# Side-chain changes in a minibinder against an Actinomycetes NUDIX hydrolase

Target NUDIX hydrolase, possibly one domain of the protein: MWERSSGRVRGDVPPISRRHRPGDREPSDLASNFAGAAHFTDQDGNPLVLRSAQKAEAWQLPGGNVDHGDSTPFAAAVRECREETGIVYTGAPSLLLTHFLGPDAGWPCAKVGFVFDGGVLTAGDLDRIVLDPAEHSGWLVQPLHEWRTTMSSRLYARVAALAEARSTSRAALLTEPGVPM

Starting 74-residue minibinder: MEEDLKQIKEYLKGSPKEGAKFFLKSLKEIYEAQPDETFEKIIEAAIEVFKDSEIDEEAEKLIEEIEELIKENR

This is the structural model for those sequences.
């Protein structure tokens, strides 16, 4: 069951895509204040989360900042999921969570994230994940209670809310304090 | 929920004018695809904040369209 829920990508995969603009993050830039991400699970409801290649021991949902070419946060979620994992997420938006990260001294505006239901991945879907090694070093699928001690408390609160929102069919809302300087 | 909505309003008061239009357009698209009571409250809080700020005619039109959508789904 969930014992096959762990997958670590190894191997020399050449960089496929890095067409986004992380260096253009300014408060006046619309794209910099919004993000789109997706909640994927295996067939037992265990969340898929990616391990950052850039920040040691950091975990991230598939997704990212809205880019100038994205018409909506859902478009960003679709684009980022394809770029980061190769997963093709299609269909109408199914919103699970809206989260607001408060302003801080380094970023005077709120950052708003929208997390959509990406659905259930089969074992075959997981086997086909292809990561961009410049952004992510691995992926992991495990029960929510294992995630509580694996990821940051902020991300855990988001992932727990996603699980609840899917089970109740009611979108969740989170407010989060800003990151200190 | 009520305290979250208060916090969201505070967070949005500093949003750039162009951010408000992008946010409203995004809210409209998501709401059209998935009307949701919790999301309606988020939208109403955002509209309340943006109506109190200096927004252009394009944003005002988006607000009117969103408000009509919410009425139609109630």
């Amino acid at each position: 069951m969930w014992e096959r829920s762990s997958g670590r990508v190894r191997g020399d995969v050449p960089p496929i895509s890095r067409r986004h603009r992380p260096g253009d993050r300014e408060p006046s830039d619309l794209a910099s204040n919004f993000a789109g991400a997706a909640h994927f699970t295996d067939q037992d409801g265990n969340p898929l989360v990616l391990r950052s290649a850039q920040k040691a021991e950091a975990w991230q949902l598939p997704g990212g900042n809205v880019d100038h070419g994205d018409s909506t946060p859902f478009a960003a979620a679709v684009r980022e999921c394809r770029e980061e994992t190769g997963i093709v997420y299609t269909g109408a938006p199914s919103l699970l969570l809206t989260h607001f990260l408060g302003p801080d001294a380094g970023w005077p505006c709120a950052k708003v994230g929208f997390v959509f239901d990406g659905g259930v991945l089969t074992a075959g879907d997981l086997d086909r994940i292809v990561l961009d090694p410049a952004e992510h070093s691995g992926w992991l699928v495990q029960p929510l209670h294992e995630w509580r001690t694996t990821m940051s408390s902020r991300l855990y609160a988001r992932v727990a809310a996603l699980a609840e929102a899917r089970s109740t069919s009611r979108a969740a809302l989170l407010t989060e304090p800003g990151v200190p300087m | 929920m009520e305290e979250d909505l208060k916090q969201i309003k505070e967070y949005l008061k500093g949003s750039p004018k162009e951010g408000a239009k992008f946010f409203l357009k995004s809210l409209k698209e998501i709401y059209e695809a998935q009307p949701d009571e919790t999301f309606e409250k988020i939208i109403e809080a955002a509209i309340e904040v943006f109506k109190d700020s200096e927004i252009d005619e394009e944003a005002e039109k988006l607000i009117e369209e969103i408000e009509e959508l919410i009425k139609e789904n109630r």

The site is largely hydrophobic, built from target strand residues F34, F100, F114, F116 and L173, along with P73 and L95. Binder helix 1 lies against target F100, L173 and T175, helix 2 covers F34, P73 and F114, and helix 3 reaches L95 and R170.

All structures and binding effects here are computed, so they are plausible estimates rather than measurements. Each step changes binder residues in the baseline, the best design up to that point.

## Step 1: Y11→S and I42→M

With Y11→S and I42→M, predicted binding is about the same, and the baseline stays. In helix 1, Y11 contacts target F100 through P103 and A110 and hydrogen-bonds to the E176 backbone, whereas serine hardly reaches this patch. In helix 3, M42 keeps target F100 and L173 and adds T98, which may offset the loss.

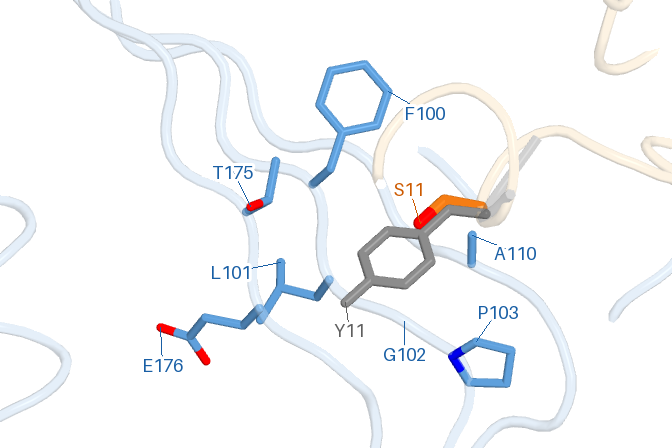
Y11→S near target F100, P103 and E176, with the old side chain gray, the new one orange and target residues blue. Throughout, dashed lines are the polar contacts of just the one model drawn; the text counts only contacts that most of the models share.

## Step 2: F23→I and I30→V

The F23→I and I30→V variant is predicted to bind more weakly and is dropped. In helix 2, F23 meets target F34, F100 and F114, while I30 meets L95, F114 and F116. The variant cannot be placed reliably, but smaller side chains plausibly leave this hydrophobic surface underfilled.

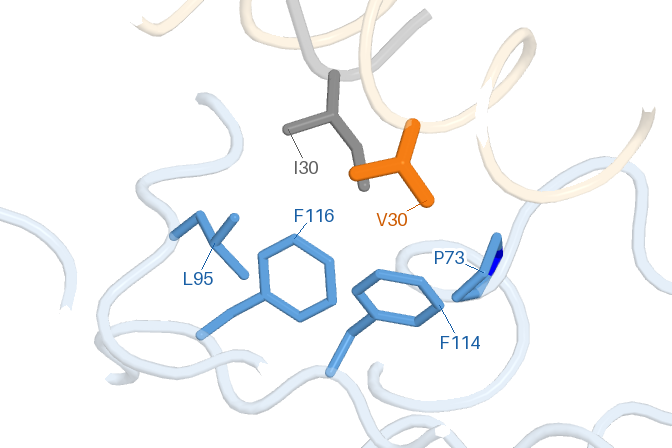
I30→V beside target L95, F114 and F116.

## Step 3: L12→F

L12→F leaves predicted binding essentially unchanged and is not kept. The helix 1 leucine rests against target F100, which the new ring only grazes, so the extra bulk appears to offer nothing.

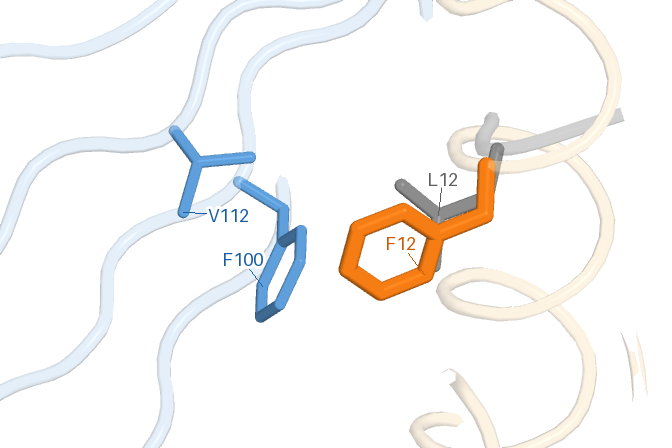
L12→F with target F100 and V112.

## Step 4: D36→Y and F39→Y

Together, D36→Y and F39→Y weaken predicted binding, and the baseline stands. Loop residue D36 sits at the fringe of target S169 to A171, and F39 in helix 3 contacts L95 and F114. The tyrosines may crowd these sites, but their placement is uncertain and neither change is isolated.

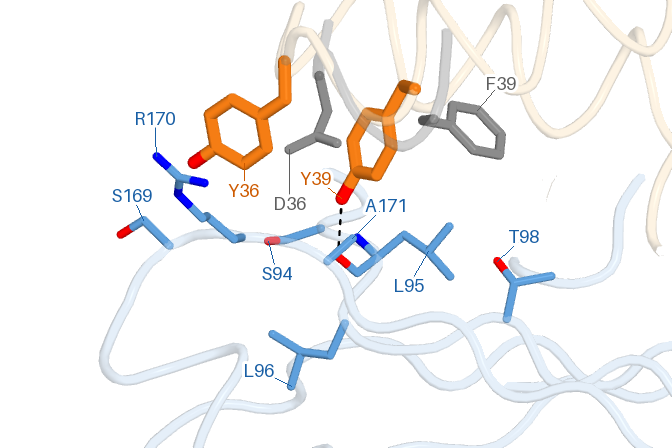
F39→Y and D36→Y near target L95, R170 and A171.

## Step 5: Q34→W and T38→Y

A design carrying Q34→W and T38→Y is predicted to bind more weakly and is set aside. Binder loop residue Q34 contacts target S94 and L95 and hydrogen-bonds to the L95 backbone, while T38 in helix 3 skims R170 and A171. No dependable complex emerges, perhaps because two large rings fit this edge poorly.

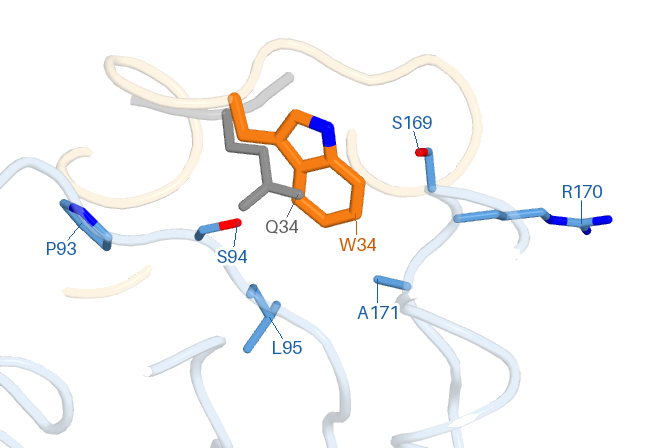
Q34→W near target S94, L95 and R170.

## Step 6: G14→E and Q34→S

With G14→E and Q34→S, the design is predicted to bind far more tightly and becomes the baseline. S34 preserves the hydrogen bond to the target L95 backbone with less bulk. In helix 1, position 14 trades a faint contact with target C109 for faint ones with P103 and P108. Binder E37 loses its salt bridge to target R170.

These contacts do not explain so large a gain. Glutamate may stabilize the helix better than glycine, or serine may suit the loop better than glutamine.

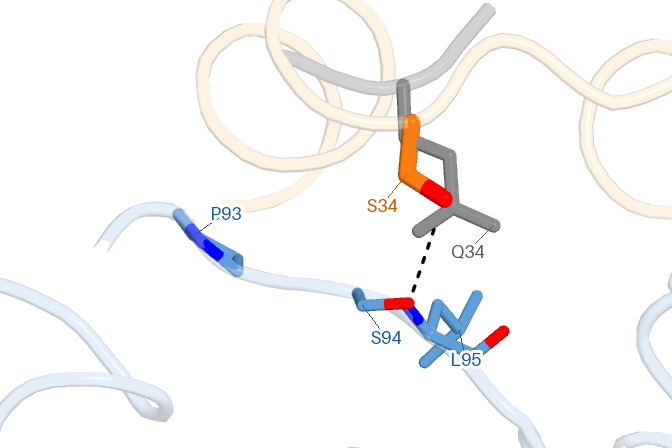
Q34→S beside target P93, S94 and L95.

## Step 7: I30→R and F39→G

Predicted binding is far weaker after I30→R and F39→G, so both are discarded. Both original side chains contact target L95 and F114. The variant has no trustworthy placement, but arginine would bring charge onto a nonpolar patch, and glycine could loosen helix 3.

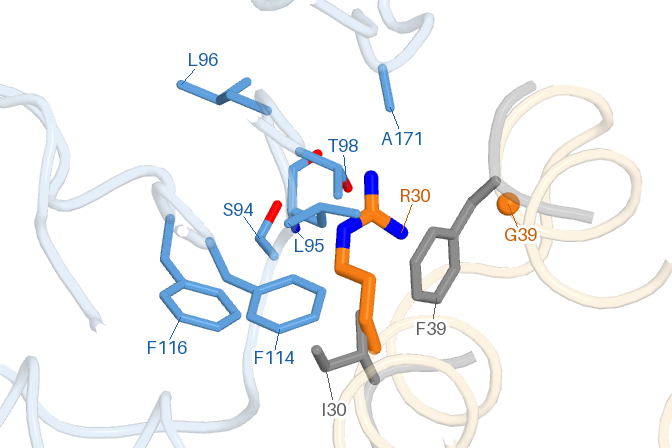
I30→R and F39→G, overlaid on the baseline pose, near target L95, F114 and F116.

## Step 8: Y11→F

The Y11→F variant is predicted to bind far more weakly and is dropped. Removing the hydroxyl eliminates the hydrogen bond to the target E176 backbone. The ring keeps target F100, G102 and A110 but loses L101 and P103. The missing bond is at most a partial explanation, since serine also lacks it in step 1, where the paired changes carry no clear cost.

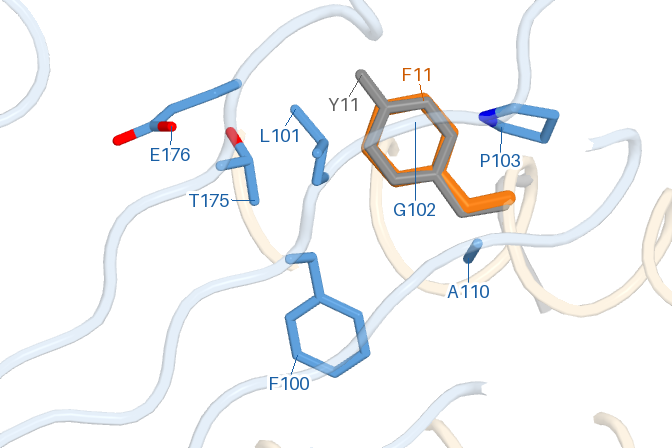
Y11→F among target F100, G102, A110 and E176.

## Step 9: E29→T and F39→L

Combining E29→T with F39→L gives weaker predicted binding, and neither is kept. In helix 2, E29 hydrogen-bonds to target T72 and contacts P93, whereas threonine only brushes T72. L39 keeps target L95 but loses F114, and binder L12 and I42 both lose target F100. The cost may reflect several of these losses together.

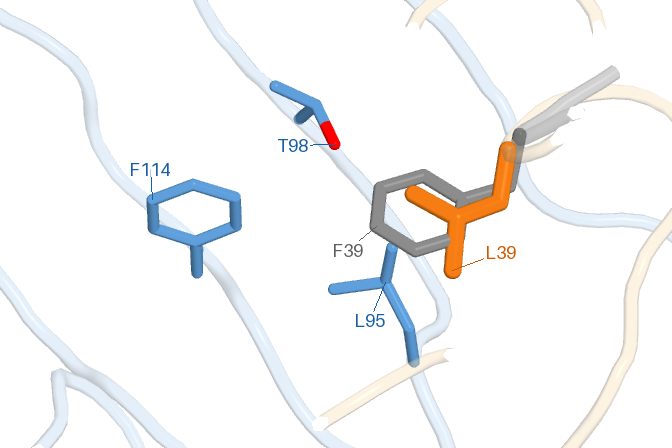
F39→L with target L95, T98 and F114.

## Step 10: F22→M and D36→M

F22→M with D36→M is predicted to bind far more weakly, leaving the baseline in place. F22 in helix 2 nestles among target L30, F34, V66, S71, T72 and P73, and in this baseline D36 hydrogen-bonds to the target A171 backbone. The variant's position is unresolved, but methionine probably replaces neither the broad ring nor the polar carboxylate well.

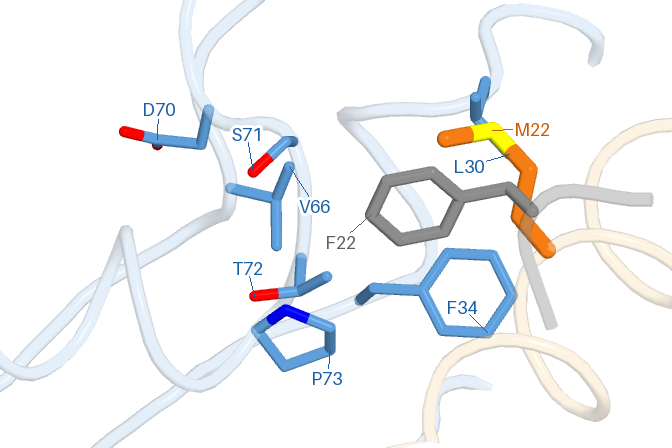
F22→M, overlaid on the baseline pose, among target L30, F34, V66 and P73.

## Step 11: E29→F and I30→D

Far weaker binding is predicted for E29→F and I30→D, and the pair is rejected. Phenylalanine cannot make the side-chain hydrogen bond to target T72, and aspartate would face nonpolar L95, F114 and F116. Burying a charge is a likely penalty, although there is no reliable complex to confirm it.

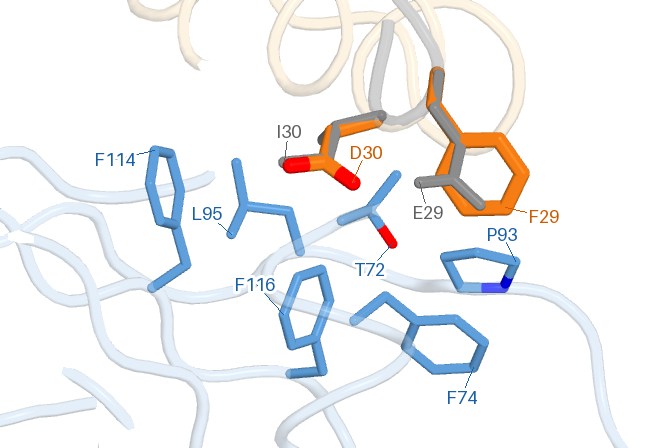
I30→D and E29→F near target T72, L95, F114 and F116.

## Step 12: E29→N and F39→V

After E29→N and F39→V, the design is predicted to bind more tightly and becomes the baseline. Both positions lose contact: N29 only grazes target T72, and V39 lightly meets L95 and A171. Elsewhere, binder D4, L5 and S26 gain contacts with target T175, L173 and F114, respectively. Binder Y11 loses its hydrogen bond, L12 loses target F100, and F22 loses target S71.

The binder may be settling differently on the site. The contacts do not clearly explain why this pair helps while the similar pair in step 9 hurts.

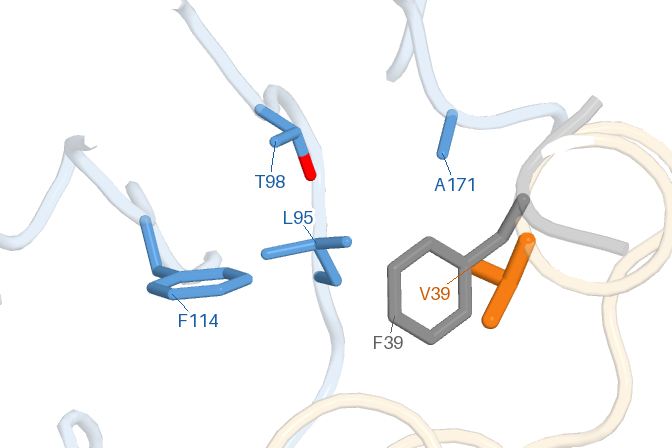
F39→V near target L95, F114 and A171.

## Step 13: I8→M

I8→M tightens predicted binding and is carried forward. This helix 1 position keeps target F100 and L173 but gives up T175, and binder D4 shifts its packing from target T175 to L174. Binder Y11 regains its bond to the E176 backbone, and L12 again meets F100. Flexible, unbranched methionine may let the helix seat better.

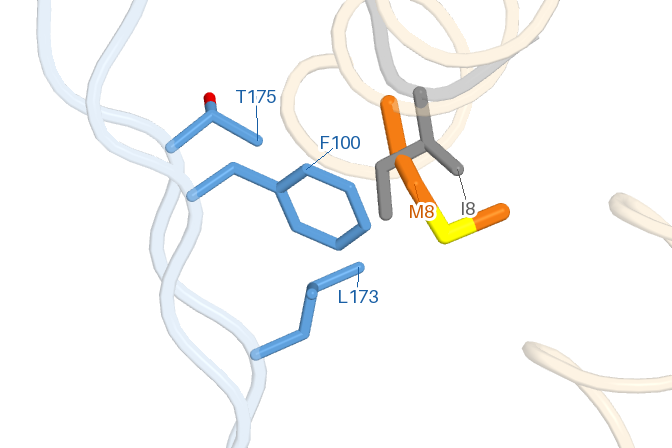
I8→M with target F100, L173 and T175.

## Step 14: A33→I

A33→I makes no appreciable difference to predicted binding, so alanine stays. Either side chain contacts target P93 from helix 2, and the larger one finds no additional partner.

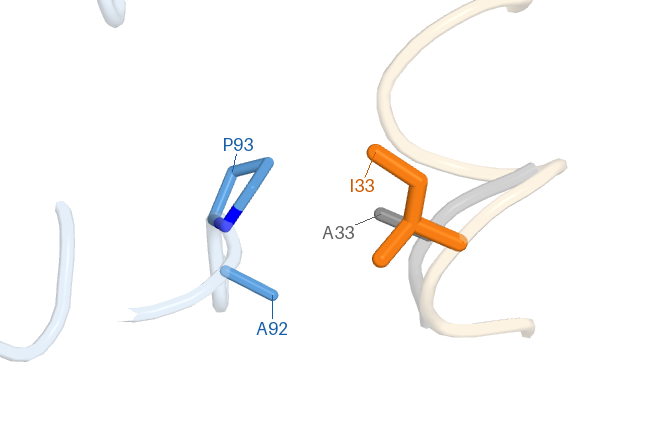
A33→I beside target A92 and P93.

## Step 15: Y11→M and L27→M

The Y11→M and L27→M variant is predicted to bind about as tightly as the baseline and is not adopted. M11 keeps target F100, G102 and A110 but loses P103 and the E176 hydrogen bond. In helix 2, M27 contacts target F114 as leucine does. M11 has the same partners as F11 in step 8, so contacts alone do not explain their different outcomes.

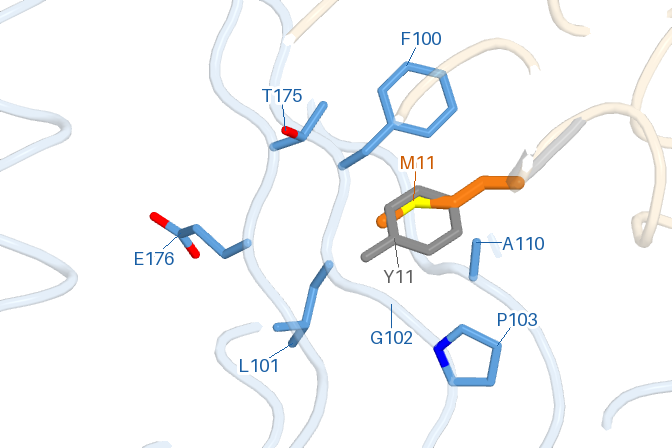
Y11→M near target F100, G102, A110 and E176.

## The resulting design

The best design overall carries I8→M, G14→E, E29→N, Q34→S and F39→V. It is predicted to bind far more tightly than the start, with a confidently modelled interface.

Final sequence: MEEDLKQMKEYLKESPKEGAKFFLKSLKNIYEASPDETVEKIIEAAIEVFKDSEIDEEAEKLIEEIEELIKENR

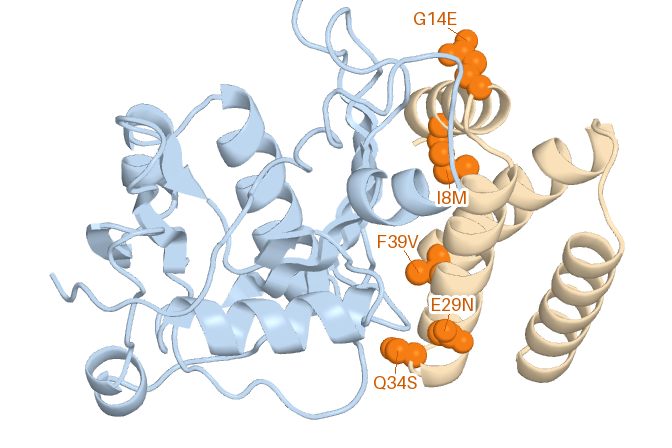
The final complex, with the target pale blue, the binder pale orange and side chains that differ from the start as orange spheres.

## What the target wants from a binder

The predictions favor a hydrophobic face on helix 2: aromatic F22 against target F34 and P73, aromatic F23 against F100 and F114, and I30 against L95, F114 and F116. The evidence for these positions comes from paired changes. On helix 1, methionine is favored over isoleucine at position 8, beside target F100 and L173. Tyrosine suits position 11, although serine and methionine are tolerated alongside other changes.

Around this core, the favored combinations are binder E14 with S34, and N29 with V39. In the final model, binder D4 hydrogen-bonds to target T175, D36 and T38 bond to the A171 backbone, and E37 forms a salt bridge with R170.

The predictions disfavor phenylalanine at binder position 11, along with combinations that put charge at 30, remove the ring at 22 or 23, or add large aromatics at 34, 36 and 38. Extra bulk at 12 or 33 brings no predicted benefit.